# Designing a minibinder against an actinomycete glutathione S-transferase N-terminal domain-containing protein

Target sequence: MSTQADEVVVYTRPGCPYSMLLRLGIRRTGLQHTEVDIWQDPQAAAFVRSVADGNETVPTVTIGGTAMVNPSTQQVMAAVAQHAPHLLPPSDAKPRRLGLRRRDAGQDGSS

Starting binder: SKEEEALKEIVELLTKIAKIMGYDSKQFKKVLTENKDDPDFLQLVAEYLRKQNRKSKKLSKKDKKKVEKKIERIEEIFQ

Computed backbone of the complex, before any changes:
């Protein structure tokens, strides 16, 4: 599958904690995404350099031909809404509670 | 508090793992400290580092064992 399809692609590399933080933020929204490790893909590294002023800056995110260098989760979601709104999670399916593995007896009682 | 000490220990263990793996441990510590109150983030980082340790062809067997022991301690704290 080419990245020209309507998909969110997150370019990362090993050991980048900002990429890990973005991954968690995107996961919490329910948005599907694909990750590309630029250390294992020279063409991906060259692409990141072409959009990040010659640097291999990660995370870098693409959707619909638009590239964002070091975006927030909110910026990613706004770009998805603009360029590929069909990828947005259904509003009716919003999680009421995030799945926290350490839940006990329902003590997180705020909505 | 006991919870604050546990989170500090997890951050220190993750930072030491990052250093063993040759990552930028100062950047790791900064991001972990800024987000230490999000246990999902700490778990995601620990899971990531465990996978990288298991895949690594650069780390010695001794260093891989040191990393595994620290991850086991982190998992114990999360219980």
């Amino acid at each position: 599958m080419s990245t020209q399809a309507d998909e969110v692609v997150v370019y990362t590399r090993p050991g980048c904690p900002y990429s890990m933080l973005l991954r968690l933020g995107i996961r919490r929204t329910g948005l599907q995404h694909t990750e590309v490790d630029i250390w294992q893909d020279p063409q991906a590294a060259a692409f990141v350099r072409s959009v990040a002023d010659g640097n291999e800056t990660v995370p870098t995110v693409t959707i619909g031909g638009t590239a964002m260098v070091n975006p927030s989760t909110q910026q990613v979601m706004a770009a998805v809404a603009q360029h590929a709104p069909h990828l947005l999670p259904p509003s009716d399916a919003k999680p009421r509670r995030l799945g926290l593995r350490r839940r006990d007896a329902g003590q997180d009682g705020s909505s | 508090s006991k919870e604050e000490e546990a989170l500090k220990e997890i951050v220190e263990l993750l930072t030491k793992i990052a250093k063993i793996m040759g990552y930028d441990s100062k950047q790791f510590k900064k991001v972990l400290t800024e987000n230490k109150d999000d246990p999902d983030f700490l778990q995601l980082v620990a899971e990531y580092l465990r996978k990288q340790n298991r895949k690594s062809k650069k780390l010695s067997k001794k260093d891989k064992k040191k990393v595994e022991k620290k991850i086991e301690r982190i998992e114990e704290i999360f219980q």

All structures and effects described here came from computation, not from experiment.

## 1. L44K

The first variant placed lysine at position 44 in the binder's third helix, where leucine had packed against target Met20 and Leu24. The result was a large predicted loss, and the starting design remained the incumbent. No reliable bound arrangement emerged, probably because a charged side chain suited this nonpolar patch poorly.

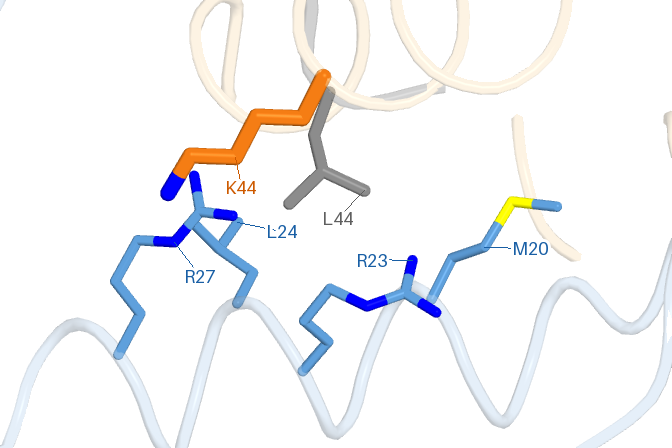
L44K superposed on the earlier pose near target Met20, Arg23, Leu24 and Arg27, with the old side chain gray, the new one orange and target residues blue. Throughout, dashed lines are the polar contacts of just the one model drawn; the description keeps to bonds found in a majority of the models.

## 2. P39W

Binder Pro39, at the start of helix 3, only grazed target Arg102. Replacing it with tryptophan had essentially no predicted effect, and the incumbent was kept. The indole found no lasting contact with the target, suggesting that this position lay too far toward the margin for extra bulk to help.

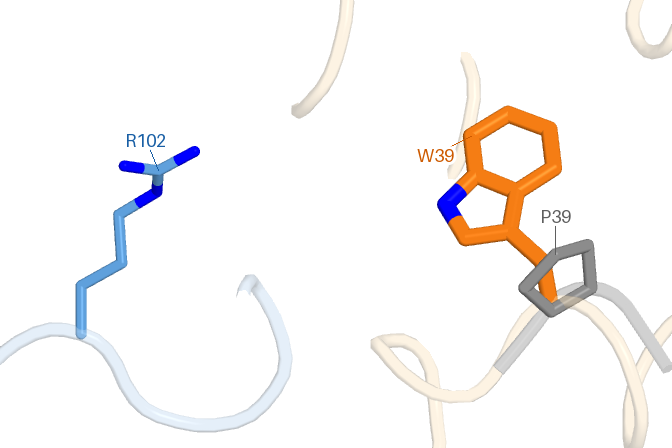
P39W with target Arg102.

## 3. D40G

Asp40, in binder helix 3, rested on target Leu24 and formed a salt bridge with target Arg28. The predicted effect of substituting glycine was strongly negative. The binder adopted a different pose, with Gly40 scarcely reaching Arg28. Removing the side chain eliminated both packing and charge pairing, and the flexibility of glycine may also have weakened the helix.

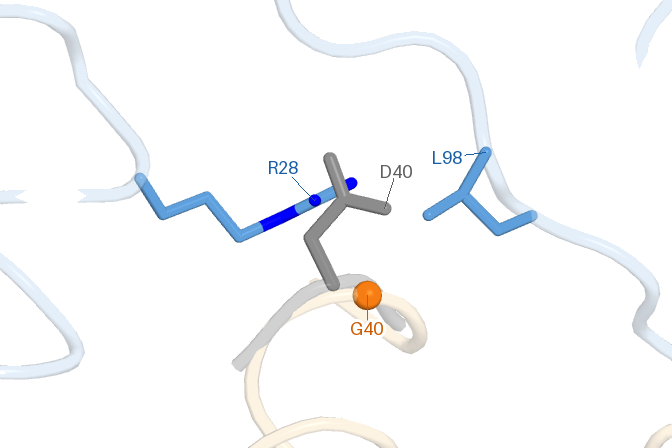
D40G with target Arg28 and Leu98, the old binder superposed on the new pose.

## 4. F28V

In binder helix 2, Phe28 covered target Gly15, Pro17 and Met20. Exchanging it for valine brought a large predicted loss, and the complex could not be modelled with confidence. Valine is nonpolar too, but its short, branched side chain probably could not span the surface that the ring had covered.

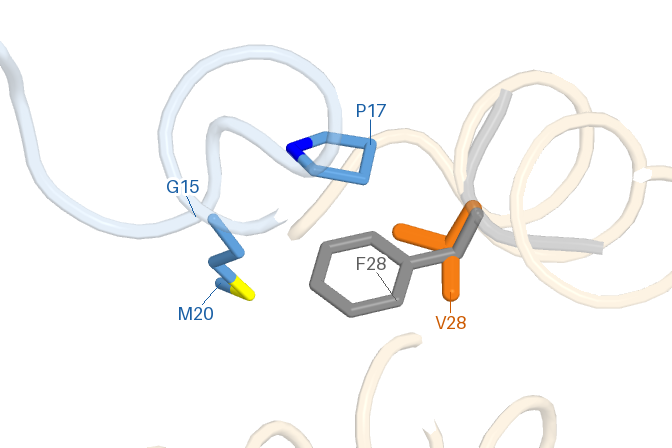
F28V superposed on the earlier pose, with target Gly15, Pro17 and Met20.

## 5. D40E/L44Y

Two residues of binder helix 3 changed together: Asp40, which touched target Leu24 and paired with Arg28, and Leu44, which lay against target Met20 and Leu24. The predicted effect was positive, and D40E/L44Y became the incumbent.

Glu40 preserved both interactions of the aspartate. Tyr44 retained the contacts of the leucine while also packing against target Arg23 and hydrogen bonding to it. Tyrosine plausibly suited a nonpolar patch with a polar rim, although the gain could not be assigned to either substitution alone.

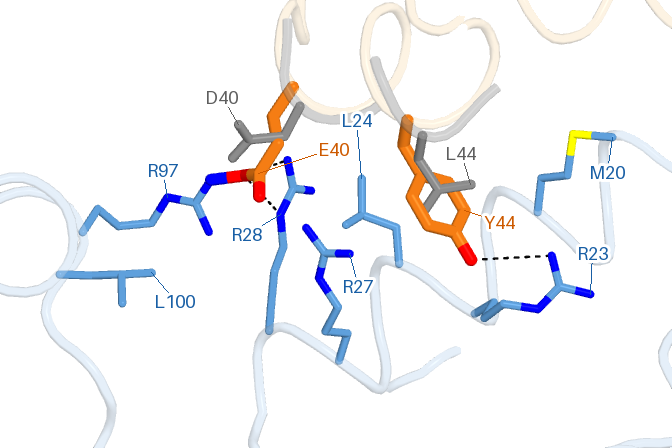
D40E/L44Y with target Met20, Arg23, Leu24, Arg27 and Arg28.

## 6. E40K

This substitution reversed the charge of binder Glu40, which had lain on target Leu24 and formed a salt bridge with Arg28. A large predicted loss followed, with no dependable pose. Lysine would have presented a positive charge to the arginine, so repulsion was the likely cause.

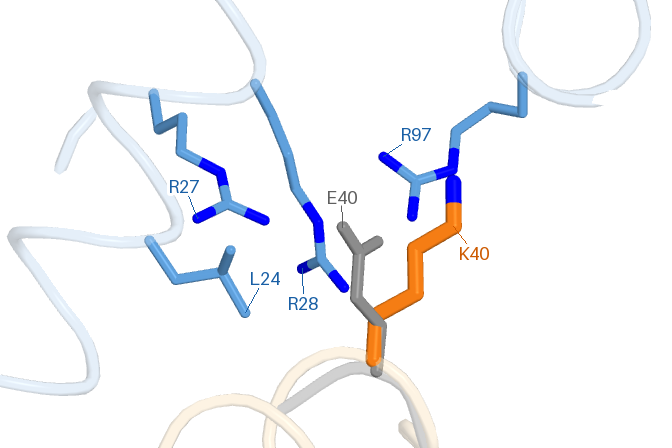
E40K superposed on the earlier pose, with target Leu24, Arg27, Arg28 and Arg97.

## 7. E40L

The same glutamate, with its contacts to target Leu24 and Arg28, was next replaced by leucine. The predicted effect was neutral, and the incumbent stood. Leu40 brushed both target residues only lightly, so this particular salt bridge appeared dispensable. Leucine favors helices and carries no charge, which may explain why it was tolerated where glycine and lysine were not.

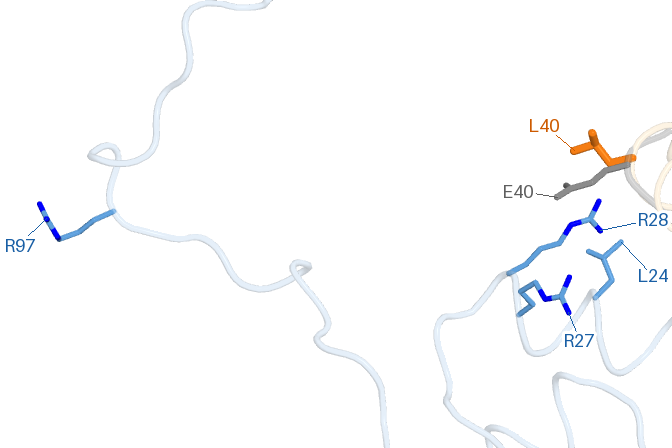
E40L with target Leu24, Arg27, Arg28 and Arg97.

## 8. K2L/Y48F

Lys2, in binder helix 1, had no persistent contact with the target. Tyr48, in helix 3, packed against target Met20 and hydrogen bonded to the backbone of Gly15. Changing them to leucine and phenylalanine yielded neither a predicted gain nor a loss, and the pair was not adopted.

Leu2 stayed clear of the target. Phe48 lacked the hydrogen bond but lay against Gly15 and Met20, suggesting that the ring supplied much of what this position contributed.

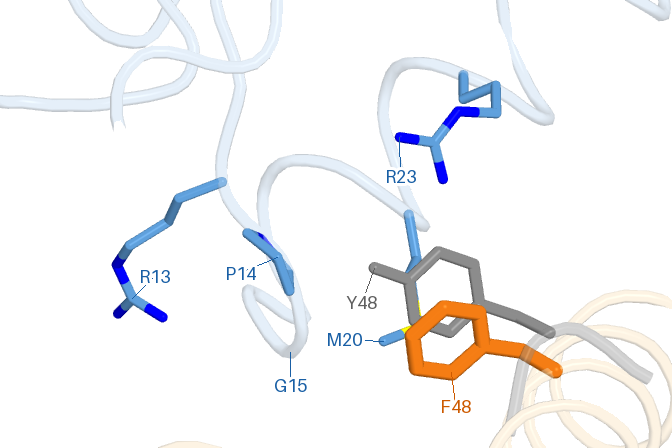
Y48F with target Arg13, Pro14, Gly15, Met20 and Arg23.

## 9. F28L/E40D

Leucine replaced binder Phe28, the ring over target Gly15, Pro17 and Met20, while Glu40, beside target Leu24 and Arg28, reverted to aspartate. Together they produced a large predicted loss, and no convincing complex was obtained. Aspartate had served in the starting design, whereas valine at position 28 had fared badly. Loss of the ring was therefore the likelier cause, though it was not tested separately here.

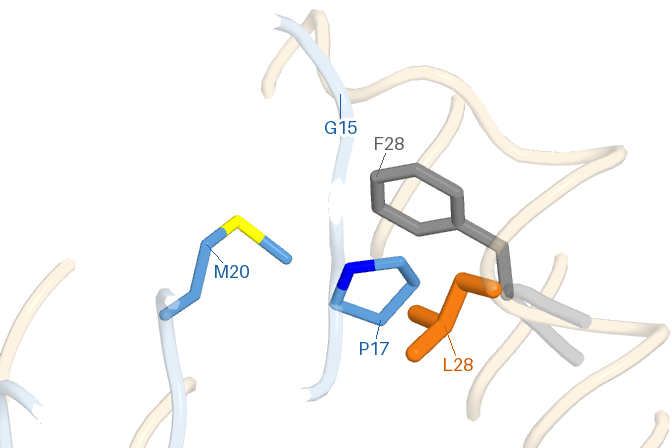
F28L with target Gly15, Pro17 and Met20.

## 10. F41L/Y48F

Phe41, in binder helix 3, contacted target Met20, Leu21 and Leu24. It became leucine, while Tyr48, which touched target Met20 and the Gly15 backbone, became phenylalanine. The predicted effect was sharply negative.

Leu41 reached only Leu24, and the binder shifted, leaving Phe48 against target Gly15, Pro17 and Met20. Binder Tyr23 moved from target Gly15 to Pro17, while binder Gln27 and Val31 lost Pro17. Binder Asp24 gained packing and a backbone hydrogen bond with target Tyr18. Because Y48F had been tolerated alongside K2L, the smaller side chain at position 41 was probably responsible.

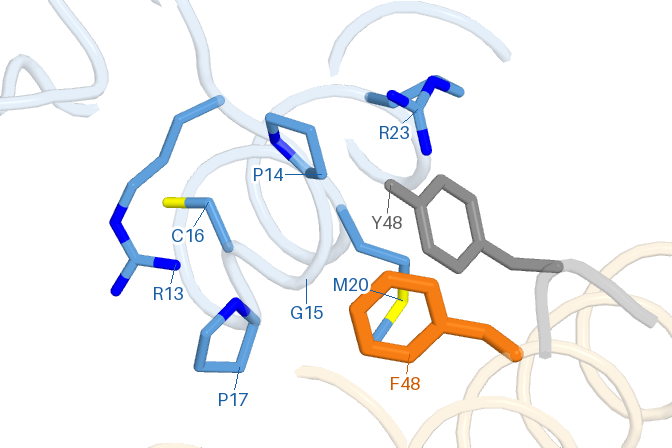
Y48F with target Gly15, Cys16, Pro17, Met20 and Arg23.

## 11. D38G

Asp38, in the loop before binder helix 3, formed a second salt bridge with target Arg28. With glycine in its place, the predicted loss was large and the binding mode could not be established. Since position 40 had accepted an uncharged residue, Asp38 may have been the more important partner for the arginine. Glycine could also have loosened the loop.

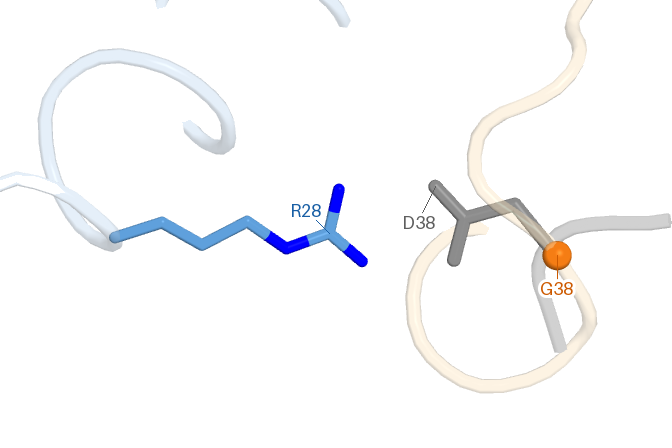
D38G superposed on the earlier pose, with target Arg28.

## 12. F28W/Y44F

This variant enlarged binder Phe28, which covered target Gly15, Pro17 and Met20. It also removed the hydroxyl from Tyr44, which packed against target Met20, Arg23 and Leu24 and hydrogen bonded to Arg23. The net predicted effect was negligible, so the incumbent was retained.

Trp28 gained a hydrogen bond to the Gly15 backbone and still lay on Gly15 and Pro17, but no longer on Met20. Phe44 kept its packing without the hydrogen bond. The two substitutions may have offset each other, or each may have mattered little.

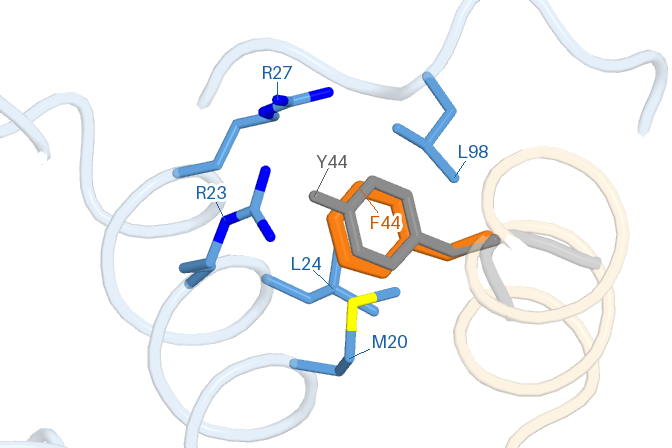
Y44F with target Met20, Arg23, Leu24 and Arg27, the old binder superposed on the new pose.

## 13. V45L

Val45, in binder helix 3, touched target Met20. Extending it to leucine gave a predicted loss. Leu45 still packed against the methionine, so the contacts did not explain the result, although the larger side chain may have crowded its neighbors.

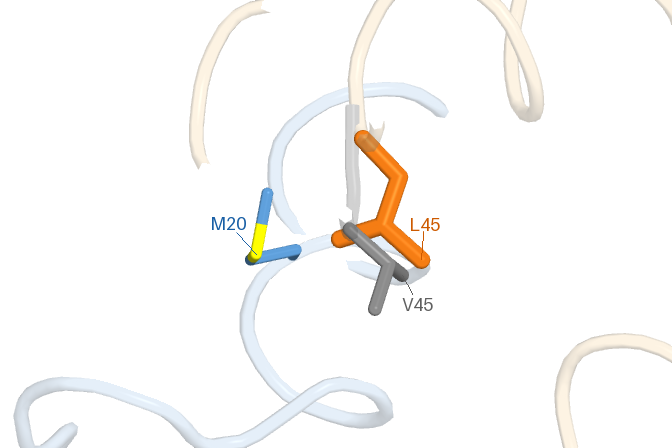
V45L with target Met20.

## 14. Y44W/Q52V

Tryptophan replaced binder Tyr44, which lay across target Met20, Arg23 and Leu24 and hydrogen bonded to Arg23. Valine replaced Gln52, farther along helix 3 and without regular target contact. The combination had a strongly negative predicted effect, leaving the binder's placement uncertain. The indole may have been too bulky, or the β-branched valine may have destabilized the helix; this variant could not distinguish the two.

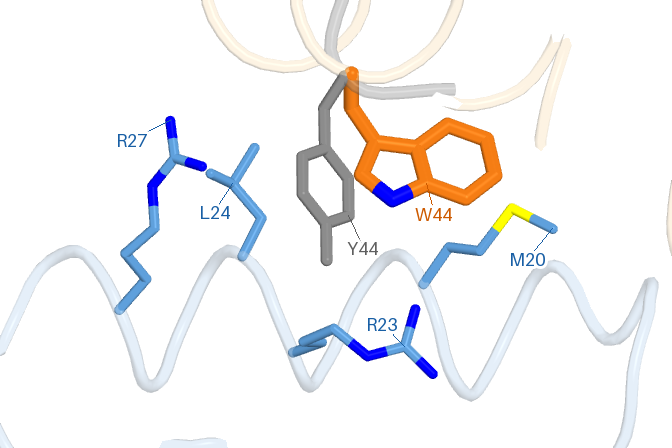
Y44W superposed on the earlier pose, with target Met20, Arg23, Leu24 and Arg27.

## 15. F41E

Glutamate was introduced in place of binder Phe41, the ring against target Met20, Leu21 and Leu24. The outcome was a large predicted loss. In a shifted pose, Glu41 lost Met20, kept both leucines and formed a salt bridge with target Arg28, while binder Val31 picked up target Leu21. The new ion pair apparently could not compensate for putting a charge where a ring had covered nonpolar surface.

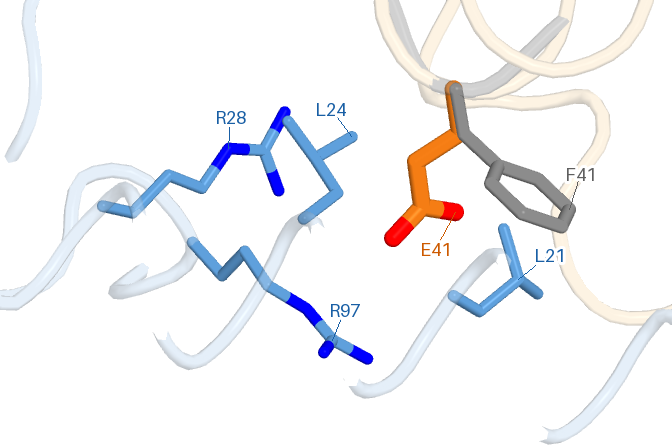
F41E with target Leu21, Leu24, Arg28 and Arg97, the old binder superposed on the new pose.

## 16. Y23M/E40K

Binder Tyr23, a loop residue resting on target Gly15, became methionine, and Glu40, in contact with target Leu24 and Arg28, became lysine. The predicted effect was heavily negative, and no credible pose was found. E40K had done the same by itself, so little could be concluded about Met23.

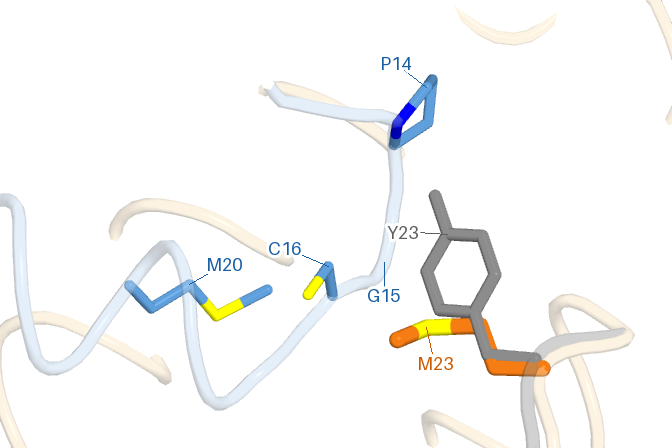
Y23M superposed on the earlier pose, with target Pro14, Gly15, Cys16 and Met20.

## 17. Y44E

Binder Tyr44, with its packing on target Met20, Arg23 and Leu24 and its hydrogen bond to Arg23, was exchanged for glutamate. This caused a large predicted loss. The binder took up another pose, in which Glu44 touched Leu24 and paired with target Arg27 but left Met20 and Arg23. Both charges had now fared poorly at position 44, suggesting that nonpolar coverage mattered more here than pairing with nearby arginines.

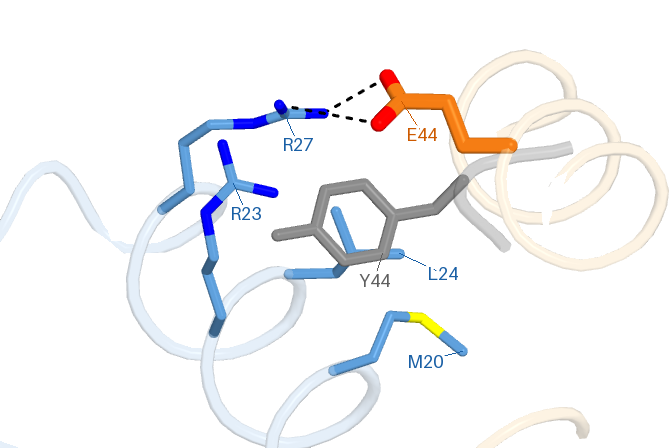
Y44E with target Met20, Arg23, Leu24 and Arg27.

## 18. F28Y

A hydroxyl was added to binder Phe28, whose ring lay over target Gly15, Pro17 and Met20. The substitution gave a predicted gain, and this variant became the incumbent.

Tyr28 kept all three packing contacts and added a hydrogen bond to the Gly15 backbone. Tryptophan had also bonded to that backbone, but without keeping Met20. Tyrosine probably did well because it supplied the polar interaction while preserving the fit of the original ring.

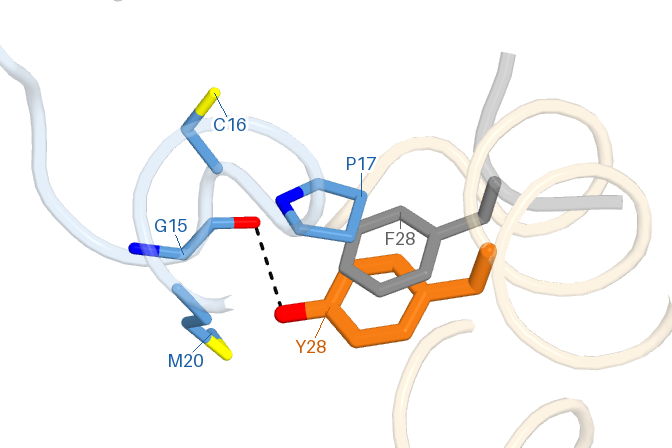
F28Y with target Gly15, Cys16, Pro17 and Met20.

## The resulting design

The best design carried F28Y/D40E/L44Y. It showed a large predicted gain over the starting binder, and its interface was modelled with confidence.

Final sequence: SKEEEALKEIVELLTKIAKIMGYDSKQYKKVLTENKDDPEFLQYVAEYLRKQNRKSKKLSKKDKKKVEKKIERIEEIFQ

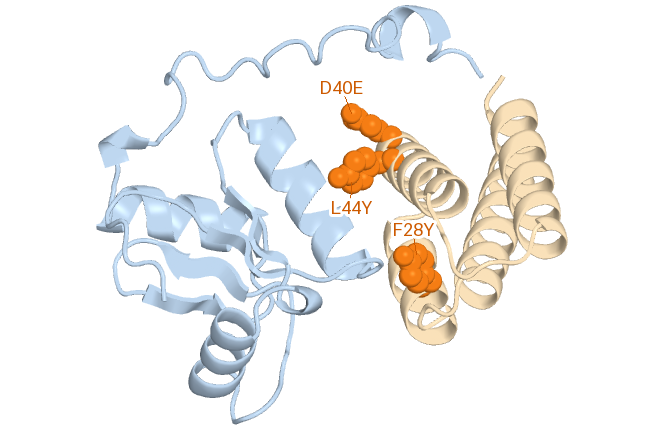
The whole final complex, with the target pale blue, the binder pale orange and the side chains that differ from the start as orange spheres.

## What the predictions favored

The predictions favored aromatic coverage of the target surface running from Gly15 and Pro17 to Met20, Leu21 and Leu24. Binder position 28 did best as tyrosine, which both packed and hydrogen bonded to the Gly15 backbone. Position 41 favored phenylalanine across target Met20, Leu21 and Leu24. Position 44 suited an uncharged, largely nonpolar side chain, with tyrosine also reaching target Arg23. Position 48 accommodated tyrosine or phenylalanine, and position 45 preferred valine to leucine.

At the edge of this patch, target Arg28 was paired with binder Asp38 and Glu40. The aspartate appeared worth preserving, whereas position 40 also tolerated leucine. In the final model, binder Tyr23, Gln27, Val31 and Asn35 supplied further packing, and binder Gln27 and Lys30 hydrogen bonded to target Arg13 and Tyr18, respectively. None of these supporting positions was varied on its own.

The predictions argued against smaller aliphatic residues in place of the rings at binder positions 28 and 41, glycine at 38 or 40, and lysine facing target Arg28. They also disfavored charged side chains at 41 and 44, even when those formed a new salt bridge. The favorable variants kept the existing nonpolar contacts and added a hydrogen bond beside them.